The target was the bacterial endoribonuclease YoeB.

Target sequence: MESFQVLFSKQAQKDIALLTPKQKEKLQQITQQILAVNPYAGKALKGELRGLYSYRLNRTDRIVYEMLEADKVIFVIRARSHYGD

Starting nanobody, numbered sequentially along the chain: QVQLQESGGGLVQPGSSLRLSCAASGFTFSDYHMHWVRQAPGKGPEWVSIIYADGSVTNYATSVKGRFSISRDNPSKTLYLQMNSLRPEDSAVYYCARGNDFALPYLLRNLREYRGQGTQVTVSS

A model of the two together, with the target as the first chain:
Amino acid sequence: MESFQVLFSKQAQKDIALLTPKQKEKLQQITQQILAVNPYAGKALKGELRGLYSYRLNRTDRIVYEMLEADKVIFVIRARSHYGD
Amino acid sequence: QVQLQESGGGLVQPGSSLRLSCAASGFTFSDYHMHWVRQAPGKGPEWVSIIYADGSVTNYATSVKGRFSISRDNPSKTLYLQMNSLRPEDSAVYYCARGNDFALPYLLRNLREYRGQGTQVTVSS
């Protein structure tokens, strides 16, 4: 199987708990149907966030994650952060 | 101050089992995901396994799936790794590491700050 397993950091779990049910459903769809199939679908981050990727959840929130490609794991670190407000 | 102490390593033959333990103190153990990481001589650290803070989710590196089992006992602040069907390539120093809100590559690069002293596992015929 080529799809990635998706794991969540403790902070990402707290971020997700604050989302609305519709936002949680969208996050699940993005992580399971888009990122798990193609983890490179997100935008590669630069600078001190190098090695991380970002995928937009909504206008203000992003899914920030890393991949352990050899182990087929995506590790979601944040699911609600604003950057550069 | 965060303290982690690994134990249970040893010299064993291929096919053997070992159970590693990690005693934690100096932090609220149940608030943190925990990891096992190993490092063979001359190689970088290799992620082995994760268990969520409440024990609800576990996952493993592909090289150990089906053979290793991670568990935790939050009342006793202890993390475990049951290693079955050991192979020579499993030989390494094994570390437990406290997870948190940072990425696994960051954890691996900064492992010294988040791990214990390690326990040696040597699998040889």

Every structure and binding outcome here was computed, and none was measured experimentally.

## Step 1: N59M and L104E

The binder's N59, in CDR2, rested against target L7. Its L104, in CDR3, contacted target E66, L68 and F75 and made a backbone hydrogen bond to E66. N59M with L104E was predicted to hurt binding badly. The variant could not be placed reliably, and the parent was kept. A glutamate beside acidic E66 and two hydrophobic residues was a plausible cause, though M59 may have contributed.

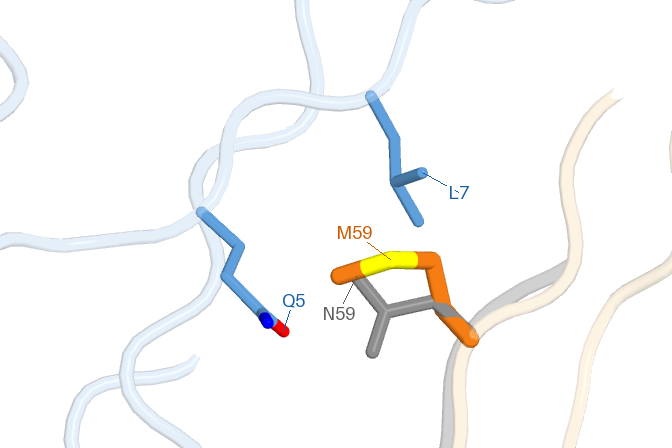
N59M near target Q5 and L7, with the old side chain gray, the new one orange and target residues blue. These views use one predicted model apiece and draw its polar contacts as dashes; only those that persist from model to model count as bonds in the text.

## Step 2: I50A and F102L

Binder I50, in CDR2, lay against target F75, while F102, in CDR3, grazed target F75 and I77. On the target, I50A with F102L was modelled as a large impairment. No dependable binding geometry emerged. Alanine may have been too short to cover F75, but its effect was not isolated.

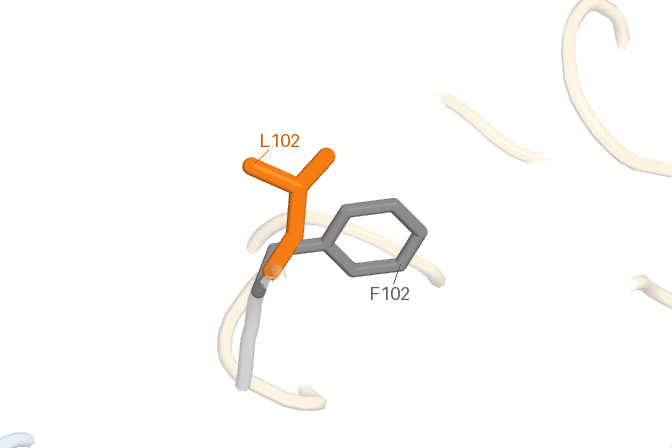
F102L, with no target residue near enough to draw.

## Step 3: F102Y and A103G

In the binder's CDR3, F102 brushed target F75 and I77, and A103 sat against I77. With F102Y and A103G, predicted affinity increased, and this variant became the parent. Y102 only skimmed I77, G103 lightly touched target E66 and I77, and binder L104 lost its packing with F75. These contacts did not explain the gain.

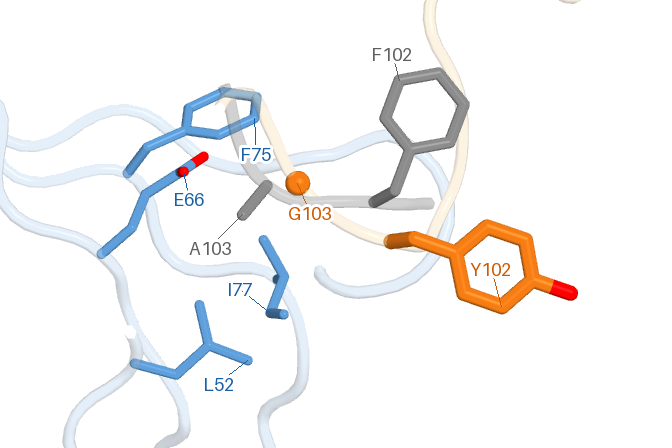
A103G and F102Y with target L52, E66, F75 and I77.

## Step 4: P105S

Binder P105, in CDR3, leaned on target E66. The computed effect of P105S on binding was strongly favorable, and the mutation was carried forward. Serine hydrogen-bonded to E66 through both backbone and side chain, and binder L104 regained target F75. Proline lacks a backbone NH, so replacing it probably supplied a donor that E66 could use.

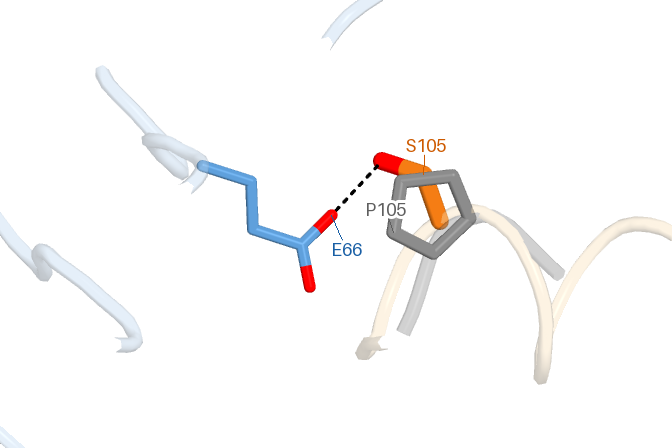
P105S beside target E66.

## Step 5: Y102F

Binder Y102 had only a glancing contact with target I77. Y102F looked binding-neutral in the prediction, so tyrosine stayed. Phenylalanine touched I77 just as lightly, suggesting that the hydroxyl mattered little in this parent.

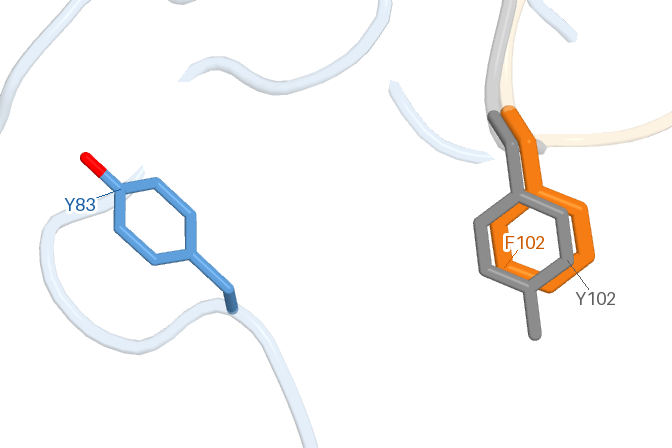
Y102F with target Y83.

## Step 6: Y52I and A53D

In the binder's CDR2, Y52 hydrogen-bonded to the backbone of target F8 and contacted F8 and Q13, while A53 met target K10. Y52I with A53D was a severe predicted impairment on the target. The complex could not be modelled with confidence. Losing tyrosine's ring and hydroxyl may have outweighed any attraction between aspartate and K10.

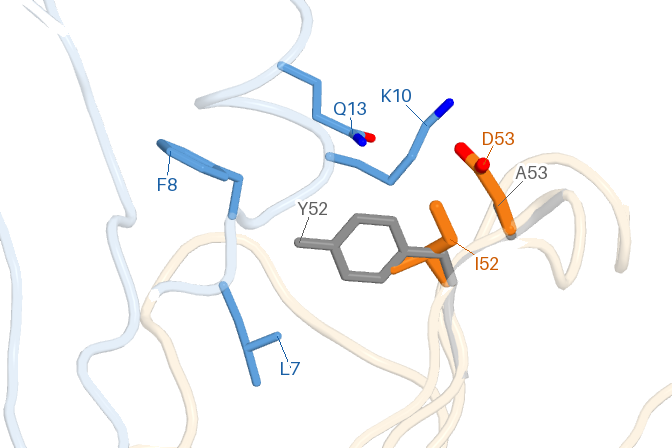
Y52I and A53D, overlaid on the parent's pose, with target L7, F8, K10 and Q13.

## Step 7: Y102M

Binder Y102 still lay at the margin of target I77. The Y102M variant roughly matched the parent in computed affinity and was not adopted. Methionine also just reached I77, so this peripheral position apparently did not need an aromatic ring.

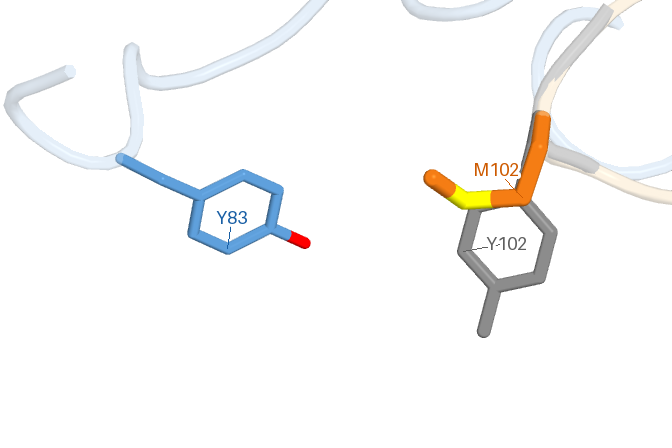
Y102M with target Y83.

## Step 8: G103V

Binder G103 made faint contacts with target E66, F75 and I77. The predicted effect of G103V on binding was highly detrimental. Valine pressed against target L52, E66 and I77, but the binder's framework W47 lost target L68, and its L104 lost F75. The branched side chain probably pushed the binder out of position, gaining local contacts at the expense of more useful ones.

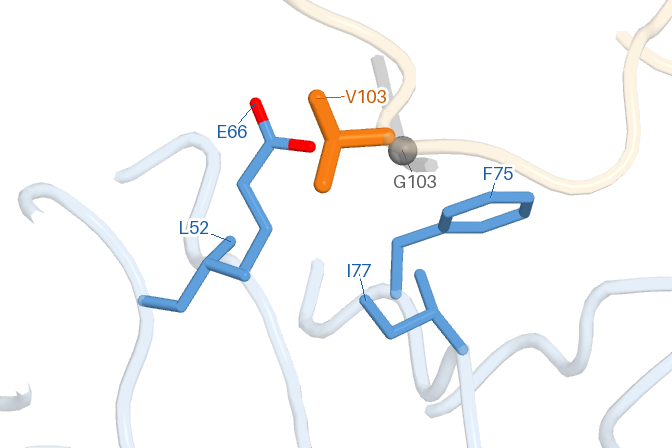
G103V among target L52, E66, F75 and I77.

## Step 9: Y32L and Y52F

Binder Y32, in CDR1, had no consistent target contact, whereas Y52 touched target F8 and Q13 and bonded to the F8 backbone. Y32L with Y52F was predicted to weaken binding greatly. L32 likewise found no steady partner, and F52 kept the packing but lost the hydrogen bond. The missing hydroxyl was the likeliest cause, although Y32L could have altered loop support.

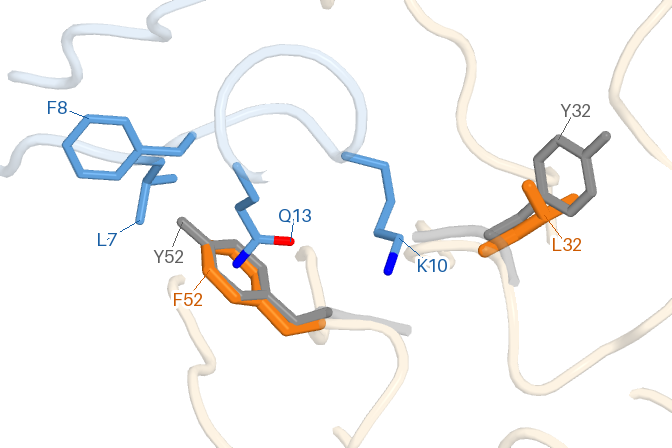
Y52F and Y32L with target L7, F8, K10 and Q13.

## Step 10: D101Q

Binder D101, in CDR3, lay against target Q11 and hydrogen-bonded to its backbone. On the target, D101Q was modelled as a probable wash, and aspartate was retained. Glutamine only brushed target Q11 and I77, which suggested that the lost hydrogen bond contributed little.

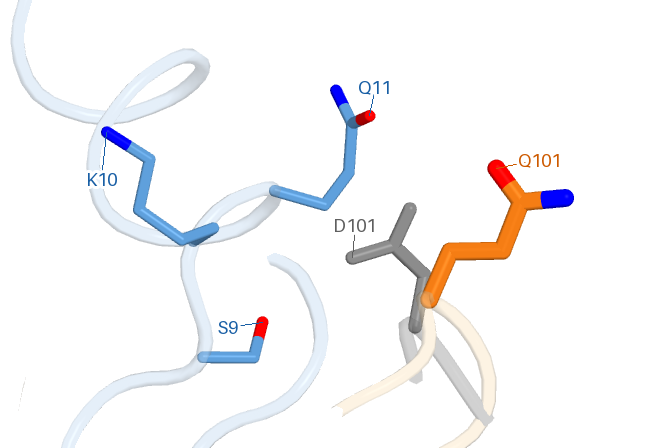
D101Q near target S9, K10 and Q11.

## Step 11: L104I and S105F

Binder L104 contacted target L68 and F75. Both it and S105 made backbone hydrogen bonds to target E66, and the serine side chain bonded there too. With L104I and S105F, modelled affinity rose above the parent's, and both were carried forward. I104 preserved leucine's contacts. F105 gave up the side-chain bond but kept the backbone one and packed against target E66, M67 and L68, while binder Y52 gained target L7. Broader nonpolar contact probably helped, though neither mutation was tested alone.

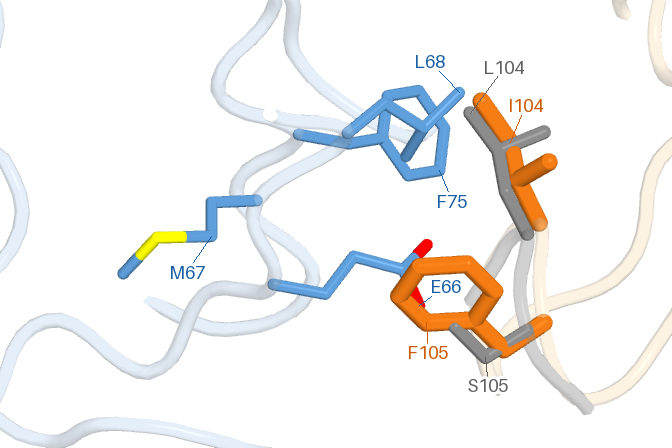
L104I and S105F with target E66, M67, L68 and F75.

## Step 12: Y52S and A53Q

Binder Y52 now touched target L7 and Q13 while bonding to the F8 backbone, and A53 met target K10. The computed effect of Y52S with A53Q on binding was very unfavorable. No trustworthy placement was found. Serine has a hydroxyl, but was probably too short to hold it where tyrosine did, and glutamine may have crowded K10.

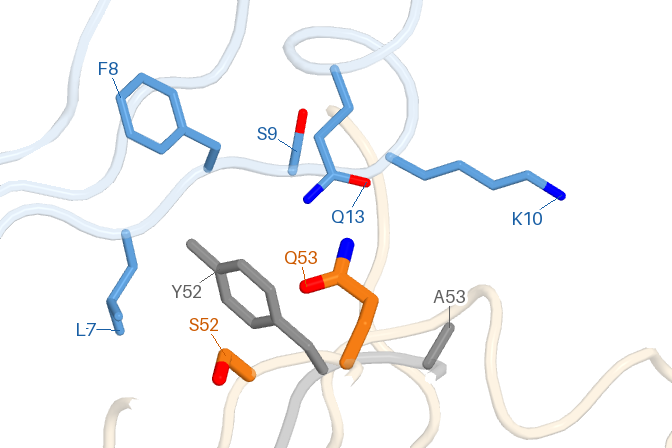
A53Q and Y52S with target L7, F8, S9, K10 and Q13.

## Step 13: D101N

In this parent, binder D101 simply rested on target Q11. D101N was predicted to leave binding about the same and was not kept. Asparagine, similar in size but uncharged, made the same contact, so the negative charge seemed dispensable.

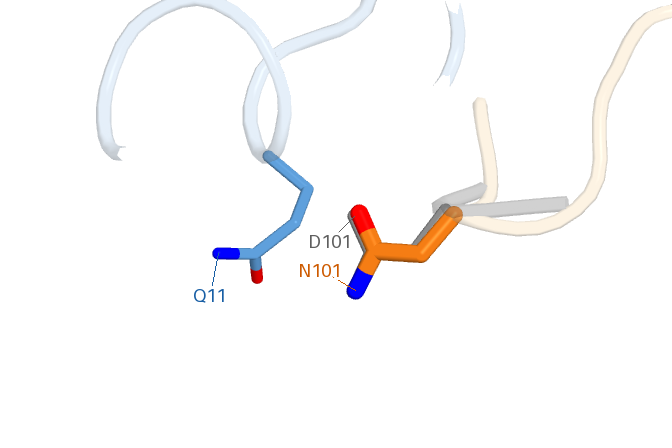
D101N beside target Q11.

## Step 14: H33N and I104K

Binder H33, in CDR1, hydrogen-bonded to the target's F8 backbone and contacted its S9 and K10. Binder I104 covered target L68 and F75, with a backbone bond to E66. H33N with I104K came out as a major predicted impairment. The variant's position on the target was uncertain. Lysine may have brought charge into a hydrophobic patch, and asparagine may have fallen short of F8.

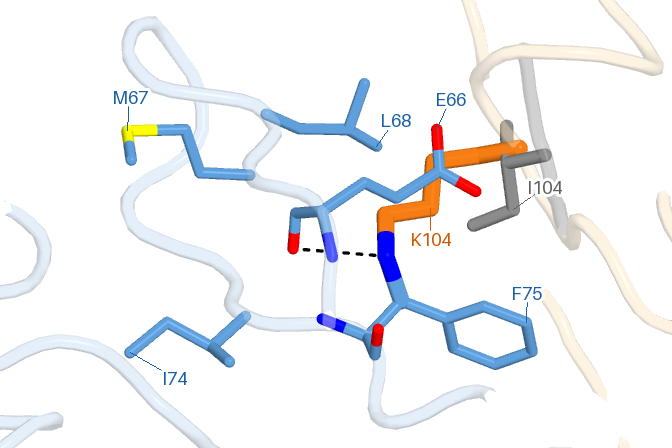
I104K with target E66, M67, L68, I74 and F75.

## Step 15: Y52R and A53L

Binder Y52 bridged target L7, F8 and Q13, and A53 adjoined target K10. With Y52R and A53L, expected affinity fell far below the parent's. There was no reliable complex to inspect. Flexible, charged arginine was probably a poor substitute for the rigid ring, particularly near positively charged K10, and leucine may have been too bulky.

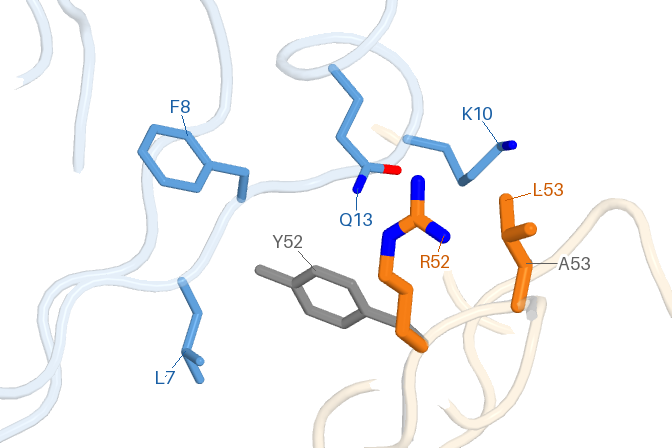
Y52R and A53L, overlaid on the parent's pose, with target L7, F8, K10 and Q13.

## Step 16: Y52I and I104Y

Binder Y52 engaged target L7, F8 and Q13, while I104 engaged target E66, L68 and F75. The modelled effect of Y52I with I104Y on binding was sharply detrimental. The prediction gave no convincing arrangement. Isoleucine's side chain could not hydrogen-bond to F8, and tyrosine may have overfilled the space by L68 and F75; either could explain the loss.

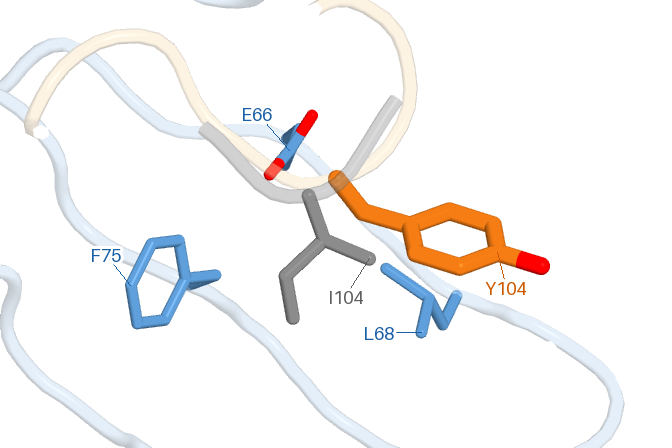
I104Y, overlaid on the parent's pose, with target E66, L68 and F75.

## Step 17: D31Y and H33W

In the binder's CDR1, D31 grazed target K10, and H33 lay along target S9 and K10 while bonding to the F8 backbone. D31Y with H33W was predicted to hurt binding severely. Y31 made a backbone hydrogen bond to K10, and W33 contacted target S9, K10 and F75 but lacked the F8 bond.

Elsewhere, binder I50 moved from target F75 to L7, and binder N59 and D101 gained hydrogen bonds to target Q5 and the Q11 backbone, respectively. Binder Y52 lost target Q13, and A53 lost K10. The larger rings apparently shifted the interface, and the new bonds did not compensate.

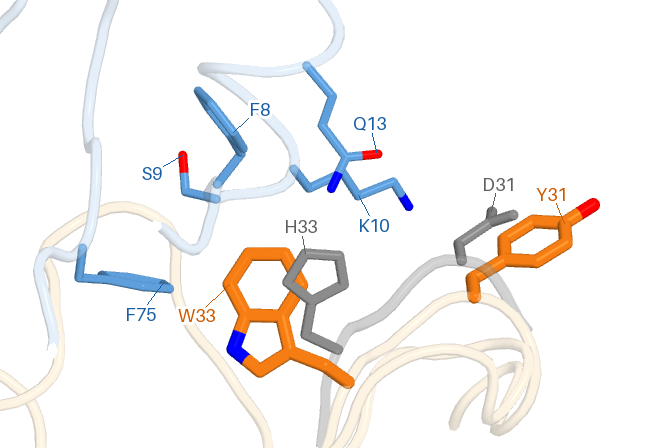
H33W and D31Y with target F8, S9, K10, Q13 and F75.

## Step 18: Y52F and A53V

Binder Y52 contacted target L7 and Q13 and bonded to the F8 backbone, with A53 against target K10. With Y52F and A53V, computed affinity dropped steeply relative to the parent. F52 packed against L7, F8 and Q13, and V53 still met K10, but the hydrogen bond was gone. As in step 9, this pointed to the hydroxyl, though an accompanying mutation again left room for doubt.

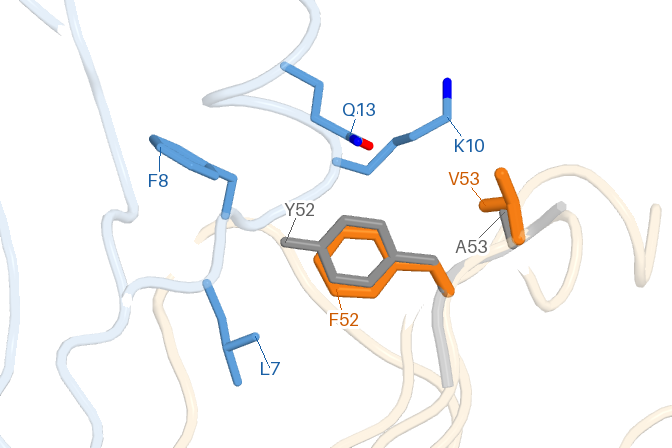
Y52F and A53V with target L7, F8, K10 and Q13.

## What the predictions favored

The best design came from step 11. It carried F102Y, A103G, L104I and P105F, all in CDR3, and was predicted to bind far better than the start.

Final sequence: QVQLQESGGGLVQPGSSLRLSCAASGFTFSDYHMHWVRQAPGKGPEWVSIIYADGSVTNYATSVKGRFSISRDNPSKTLYLQMNSLRPEDSAVYYCARGNDYGIFYLLRNLREYRGQGTQVTVSS

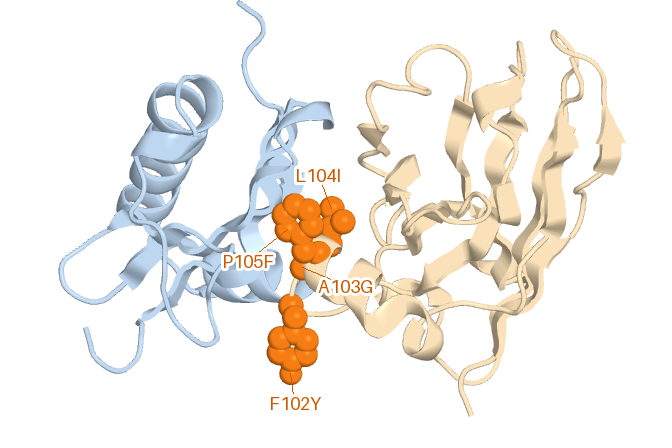
The final complex, with the target pale blue, the binder pale orange and side chains that differ from the start as orange spheres.

The predictions favored a binder that gripped two stretches of YoeB. Along target L7 to Q13, binder H33 and Y52 combined ring packing with hydrogen bonds to the F8 backbone, supported by a small A53 against K10 and by N59 against L7. Every variant that changed H33 or Y52 fared far worse, although each carried a second mutation.

Along target E66 to I77, the favored binder offered aliphatic side chains at 50 and 104, tiny glycine at 103, and a backbone NH at 105 for E66, with phenylalanine there adding packing in the best design. From the framework, W47 contacted target L68 and D71, and T62 hydrogen-bonded to target A70 and D71. Binder positions 101 and 102 tolerated each single mutation tried.

The predictions argued against proline at binder position 105 and branched bulk at 103. Less directly, they also disfavored charge or a large ring at 104, a shortened side chain at 50, and any loss of the hydrogen bonds to target F8.